User: Let's begin with a tyrosine. It sits on a helix at the heart of the binding site on our target, a metallophosphoesterase from Peptostreptococcus, and much of a small binder gathers around it. Here are the two chains.
Target sequence: MIYITGDIHGWEGIGTRLSYSKNKTREKLNENDLLIVLGDFGVVWNGNKADNYWLDWLNNKPFTTLFIDGNHENFNLLNQYPIAKFKGGKVHKIRDNVLHLMRGEIFEIEGKSFFCMGGAESIDKVYRKENISWWKEELPNYRELTNGLESLSECNNKVDYILTHCFIKDFENSIFNRAYDNYLLDYFNDIKINVKYDKWFFGHYHKDLEYDEKHVCVYKKIIRLD
Starting binder, 93 residues: SRRRRYAPGRPFTDEEMREAIAAHALAVSLRRKARNGEPIDPADVERVVRMLDDLNNEAFAHTARVVAEAGIEAGNLYMLSLLGEAIGRNARD
What does the binder do at that tyrosine and around it?

Expert: The tyrosine is the target's Y142. The binder's F12, M17, A20, I21 and A59 all rest against it, while H24 and T63 hydrogen-bond to it. Around this greasy, aromatic center the target is charged. The binder's R18 forms salt bridges with the target's D181 and D186, and its R31 does the same with the target's E150. F12 lies in a loop, residues 14 to 31 in helix 1, and A59 and T63 in helix 3. Structures and binding effects alike are computed here, not measured in a laboratory.

User: Trial 1 changes one helix 1 residue, R18->E. What happens?

Expert: The mutation is predicted to be strongly deleterious, so the starting design remains the running best. R18 pairs with the target's D181 and D186 and lies against N182 and Y183. With E18, the model no longer finds a bound arrangement it trusts. A likely reason is charge: glutamate would bring a negative group to two acids.

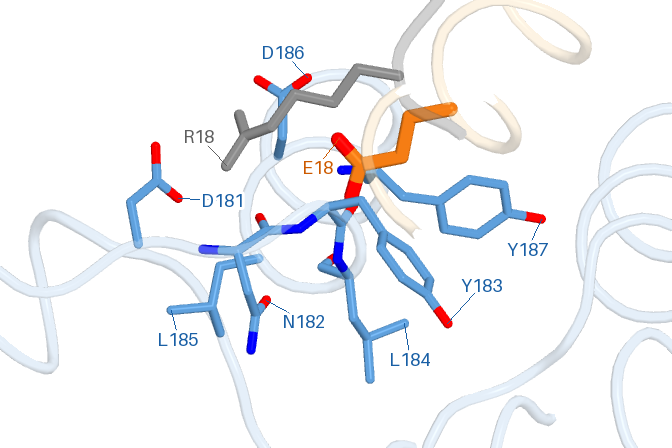
The binder's R18->E, with the old side chain in gray, the new one in orange and the target's D181, N182, Y183 and D186 in blue, laid onto the earlier design's pose. Only one of the repeated predictions is pictured each time, with dashes for its possible hydrogen bonds; the description keeps to bonds found in a majority of the models.

User: Trial 2 joins four mutations in helix 1: M17->N + R18->L + A25->L + N36->Q. How does the set do?

Expert: It is predicted to bind far worse than the running best, which stays in place. M17 had covered the target's N141, Y142 and Y183, and R18 had held the two aspartates. A25 and N36 only grazed the target, at L149 and N156. No reliable placement remains for any of the new side chains. Leucine's lack of charge at 18 may matter, since it cannot pair with the acids, but the four changes cannot be separated.

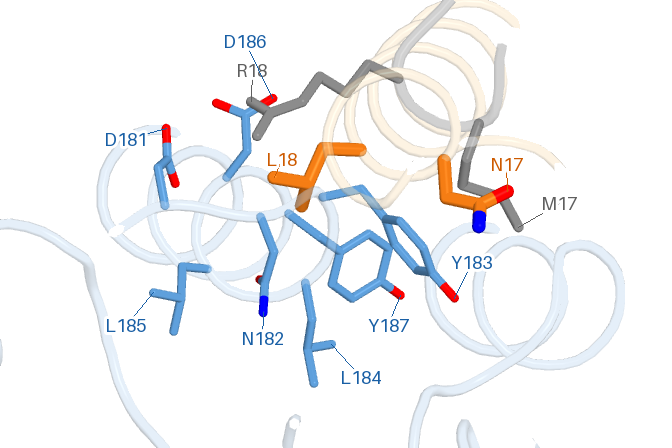
The binder's M17->N and R18->L beside the target's D181, N182, Y183 and D186, laid onto the earlier design's pose.

User: Trial 3 works on both helices: M17->V + R31->D in helix 1, A59->L + T63->W in helix 3. Better or worse?

Expert: Much worse, according to the prediction, and nothing is carried forward. Three of these positions serve the target's Y142: M17 and A59 by packing, T63 by a hydrogen bond. The fourth, R31, pairs with the target's E150. The model loses its confident arrangement once all four change. R31->D would set acid against acid, a plausible contributor, though the trial does not isolate it.

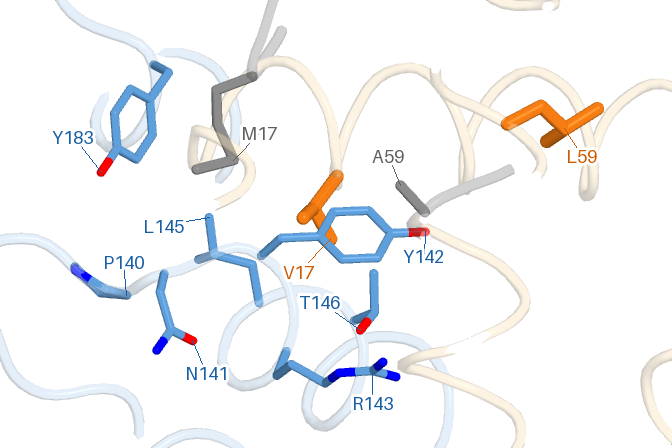
The binder's M17->V and A59->L near the target's N141, Y142, L145 and Y183, laid onto the earlier design's pose.

User: Trial 4 is a single mutation in helix 3, E58->N. What is its effect?

Expert: The predicted effect is positive, and N58 enters the running best. Neither E58 nor N58 holds a steady contact with the target, so the direct contacts do not explain the gain. Changes appear nearby instead: H24 now also lies against the target's E150, R35 forms a salt bridge with E154, and H62 reaches R143. These may help, but the link is uncertain.

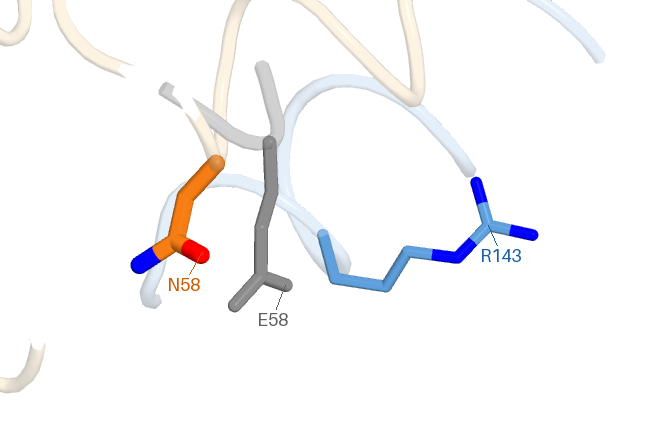
The binder's E58->N with the target's R143.

User: Trial 5 lengthens an acidic side chain near the start of helix 1, D14->E. Does that matter?

Expert: It is predicted to be beneficial, so E14 joins N58 in the running best. The new residue keeps the old one's contacts: it lies against the target's N182 and Y183, and its side chain hydrogen-bonds to the backbone of Y183. The binder's R18 gives up its packing on N182. The contact list offers no clear reason for the improvement; it shows only that the longer acid is accommodated.

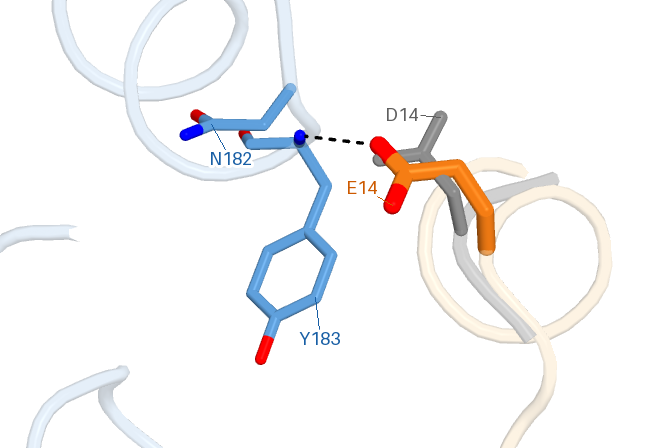
The binder's D14->E with the target's N182 and Y183.

User: Trial 6 puts an aromatic ring in the middle of helix 1, H24->F. How does it fare?

Expert: Alone, it is predicted to bind far worse, and H24 stays. H24 hydrogen-bonds to the target's E150 and packs against E150 and T146. F24 keeps T146 and gains L149, but leaves E150. In helix 3, A59 and H62 also lose their packing on Y142, and H62 loses R143. Phenylalanine cannot replace histidine's hydrogen bond, which may be part of the cost.

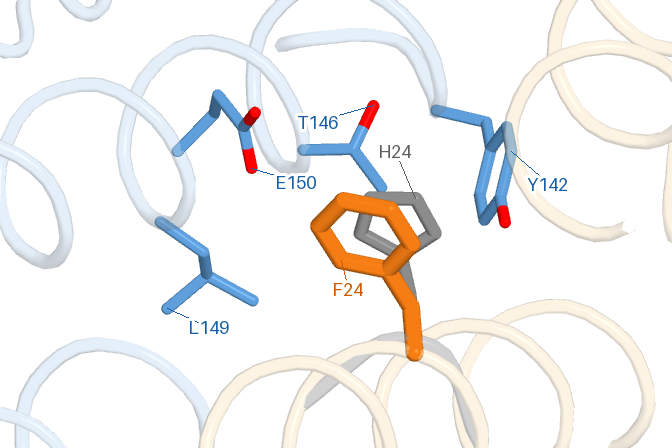
The binder's H24->F among the target's Y142, T146, L149 and E150.

User: Trial 7 trims a greasy side chain in helix 1, I21->V. What does the prediction say?

Expert: Roughly neutral, so the running best keeps I21. The isoleucine lies against the target's Y142, L145 and Y187. Valine holds L145 and Y187 but releases Y142, while the binder's M17 picks up L145. Both side chains are nonpolar and similar in size, which probably explains why so little changes.

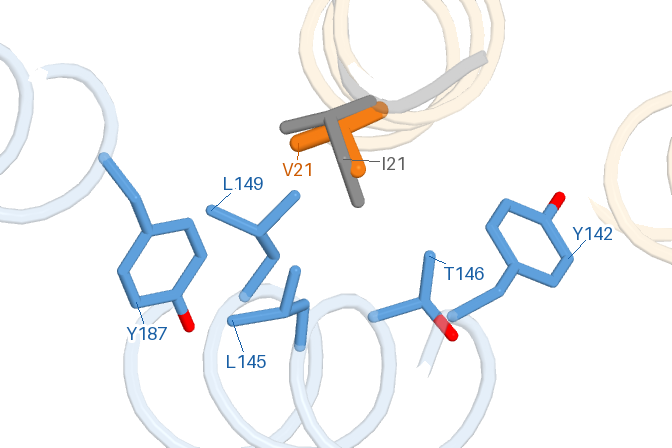
The binder's I21->V with the target's Y142, L145 and Y187.

User: Trial 8 combines A22->P + H24->F in helix 1 with N58->E + R65->K in helix 3. Where does that land?

Expert: This set is predicted to bind better, and all four mutations are carried forward. F24 now touches the target's T146, L149 and E150. E58, the starting residue restored, forms a salt bridge with R143, and R32 gains packing and a hydrogen bond at N157. There are losses too: K65 lacks R65's salt bridge with E150, E14 lets go of N182 and the Y183 backbone, and R35 no longer pairs with E154. P22, like A22, has no steady contact. H24->F does badly alone in trial 6, so its surroundings seem to matter, but which partner makes the difference is unknown.

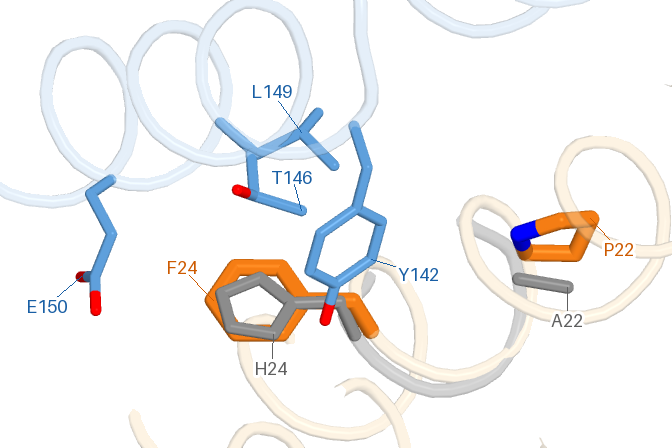
The binder's A22->P and H24->F with the target's Y142, T146, L149 and E150.

User: Trial 9 replaces a charged helix 1 residue with a greasy one, R31->I. What follows?

Expert: The predicted effect is strongly negative, and R31 is kept. It is the binder's salt-bridge partner for the target's E150. Isoleucine carries no charge to answer that acid, the likeliest reason the model cannot place the binder with confidence.

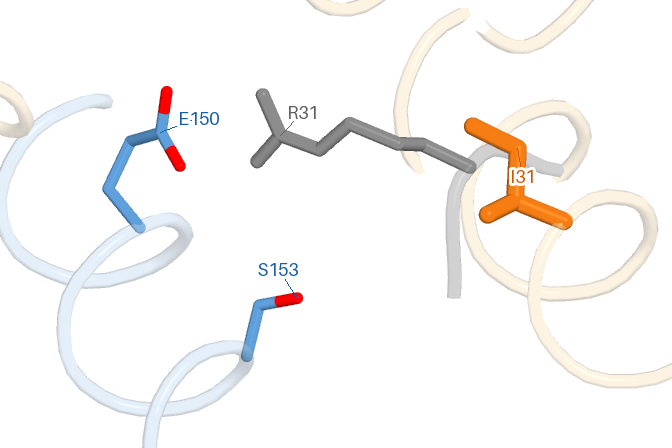
The binder's R31->I near the target's E150 and S153, laid onto the earlier design's pose.

User: Trial 10 spreads out: F12->N in the loop, E14->K + F24->G in helix 1, and V66->L in helix 3. How does it compare?

Expert: It is predicted to be far worse than the running best, which does not change. N12 only grazes the target's Y142, where F12 packed, and G24 retains just traces of contact with Y142 and T146. K14 still lies on Y183 and gains a salt bridge with E121, but sits close to the like-charged K125. L66 adds packing on E150. Losing two aromatic side chains is a reasonable suspect, though the trial cannot assign blame.

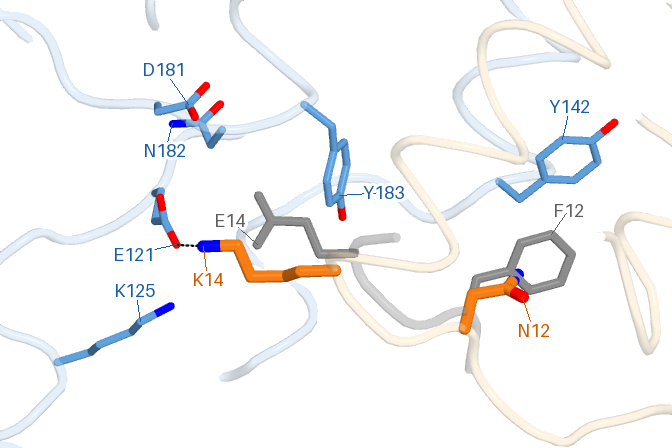
The binder's F12->N and E14->K with the target's E121, K125, Y142 and Y183.

User: Trial 11 returns to helix 1 with M17->L. Is one greasy residue as good as another here?

Expert: Nearly, by this prediction: the change is about neutral, and M17 remains. Leucine keeps the target's Y142 and Y183, exchanging N141 for L145. Elsewhere, P11 gains K136 and E14 regains N182 and its bond to the Y183 backbone, while R18 loses packing on N182 and R32 on N157. A similar nonpolar surface probably accounts for the small difference.

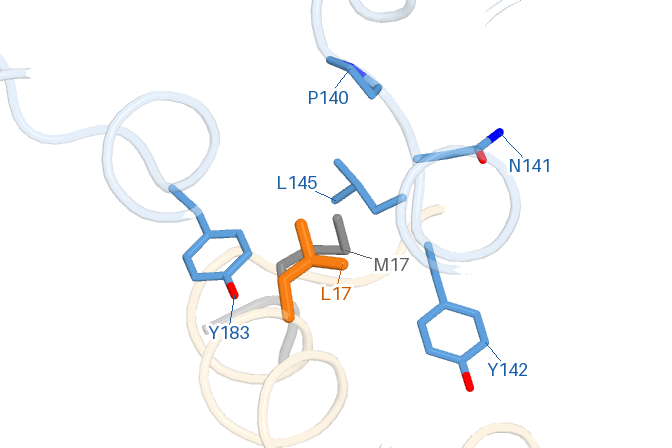
The binder's M17->L with the target's N141, Y142, L145 and Y183.

User: Trial 12 swaps one positive residue for another in helix 1, R35->K. Any effect?

Expert: Little or none is predicted, and R35 stays. Neither side chain has a steady contact with the target in this context, which fits the flat result. M17 gains the target's L145, while E58 loses its packing on R143.

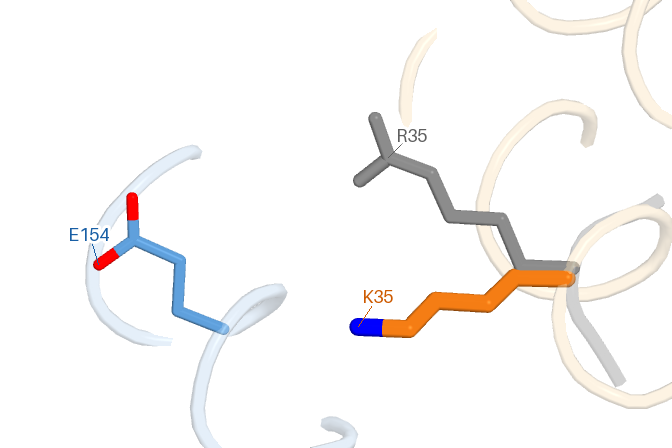
The binder's R35->K with the target's E154.

User: Trial 13 makes four changes: R18->Q + A20->Q + I21->V in helix 1, and H62->Q in helix 3. What is the outcome?

Expert: The combination is predicted to bind much worse, leaving the running best as it was. R18 holds the target's D181 and D186; A20 and I21 pack on Y142; H62 hydrogen-bonds to Y142 and R143. None of the replacements has a trustworthy placement. Glutamine is polar but uncharged, so losing the pairing at 18 may weigh heavily. The other changes could contribute as well.

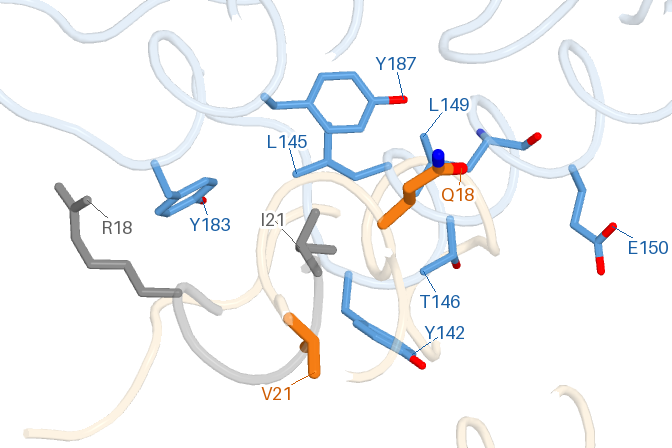
The binder's R18->Q and I21->V with the target's Y142, L145, Y183 and Y187, laid onto the earlier design's pose.

User: Trial 14 revisits helix 3 with E58->P. How does proline do?

Expert: Badly: it is predicted to bind far worse, and E58 is retained. In the running best, E58 packs on the target's R143 and forms a salt bridge with it. P58 has no steady contact. The lost charge pairing is a plausible reason, although N58 did well in trial 4, when E58 was not yet making that bridge.

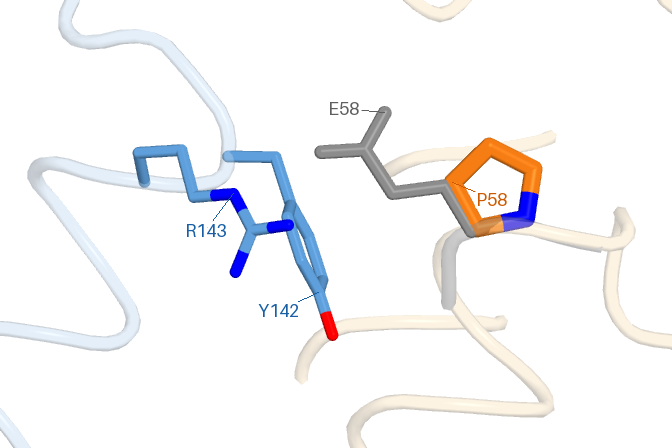
The binder's E58->P with the target's Y142 and R143.

User: Trial 15 joins F12->S in the loop, R18->N + I21->V in helix 1 and A59->N in helix 3. What now?

Expert: A large negative effect is predicted, so none of these is adopted. The whole binder shifts on the target. S12 swaps packing for a side-chain hydrogen bond to the Y142 backbone, and N18 merely brushes Y183, without R18's salt bridges. V21 and N59 keep their predecessors' contacts. R32 loses N157, and E58 loses its packing on R143. The missing charge at 18 is a likely contributor, not a proven one.

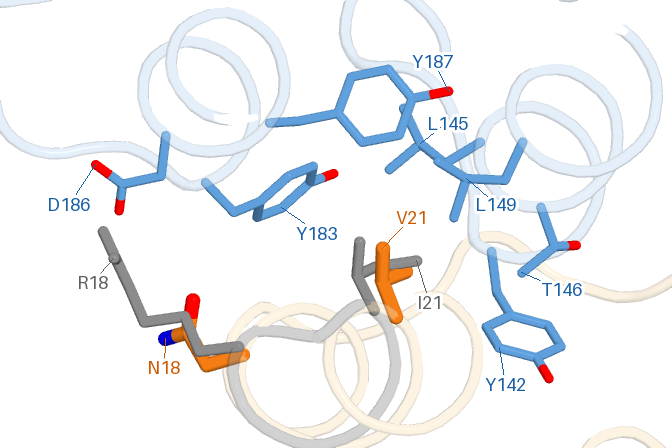
The binder's R18->N and I21->V with the target's Y142, L145, Y183, D186 and Y187.

User: Trial 16 takes F12->I in the loop, V28->N + R32->M in helix 1 and E58->Y in helix 3. Does it help?

Expert: No, it is predicted to be strongly deleterious, and the running best stands. F12 covers the target's Y142, R32 packs on N156 and N157 and hydrogen-bonds to N157, and E58 pairs with R143; V28 only skims L149 and S153. The model finds no dependable arrangement for the new set. Neither methionine nor tyrosine can replace the charges lost at 32 and 58, which may contribute, but the effects are tangled together.

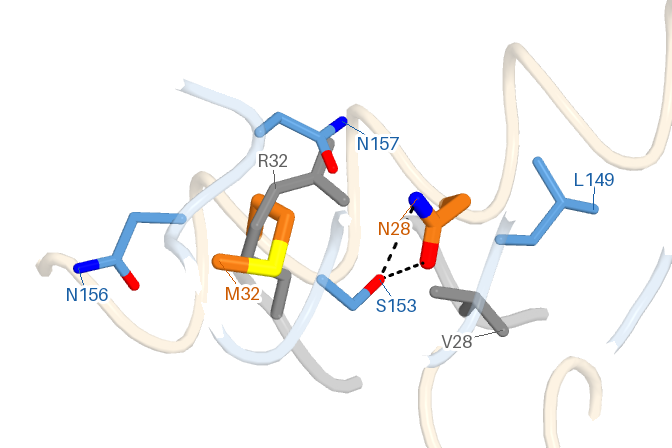
The binder's V28->N and R32->M with the target's L149, S153, N156 and N157.

User: That is the last trial. Which design comes out on top?

Expert: The one from trial 8, predicted to bind far better than the start. It differs by D14->E, A22->P, H24->F and R65->K, with E58 back to its original identity.
Final binder: SRRRRYAPGRPFTEEEMREAIPAFALAVSLRRKARNGEPIDPADVERVVRMLDDLNNEAFAHTAKVVAEAGIEAGNLYMLSLLGEAIGRNARD

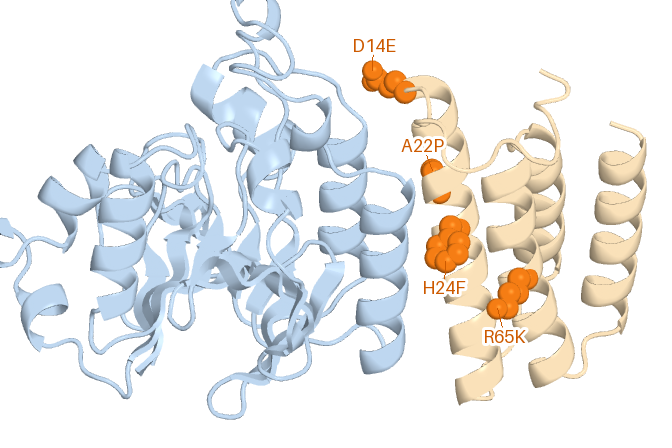
The whole final complex, with the target in pale blue, the binder in pale orange and the side chains that differ from the start as orange spheres.

User: So what does this target want from a binder?

Expert: The predictions favor a nonpolar face around the target's Y142, framed by well-placed charges. R18 is the firmest lesson: it answers D181 and D186, and glutamate alone is predicted to ruin binding. Leucine, glutamine and asparagine also sit in losing sets. R31 should stay positive to meet E150; isoleucine fails there alone.

Positions 17 and 21 want greasy side chains but tolerate some choice, since M17->L and I21->V are each close to neutral alone. F12 is best left aromatic, though its replacements were only tried in groups. The same caution covers A20, A59 and H62, whose contacts make them worth keeping.

Other positions depend on context. F24 belongs with the final set, not with the earlier background where it failed. E58 is worth keeping once it pairs with R143, yet N58 helped before that. Glutamate at 14 is favored over aspartate, for reasons the contacts leave open.

The main things to avoid are acids facing D181, D186 or E150, and the loss of the arginines that meet them. Whether any of these designs really binds remains unknown.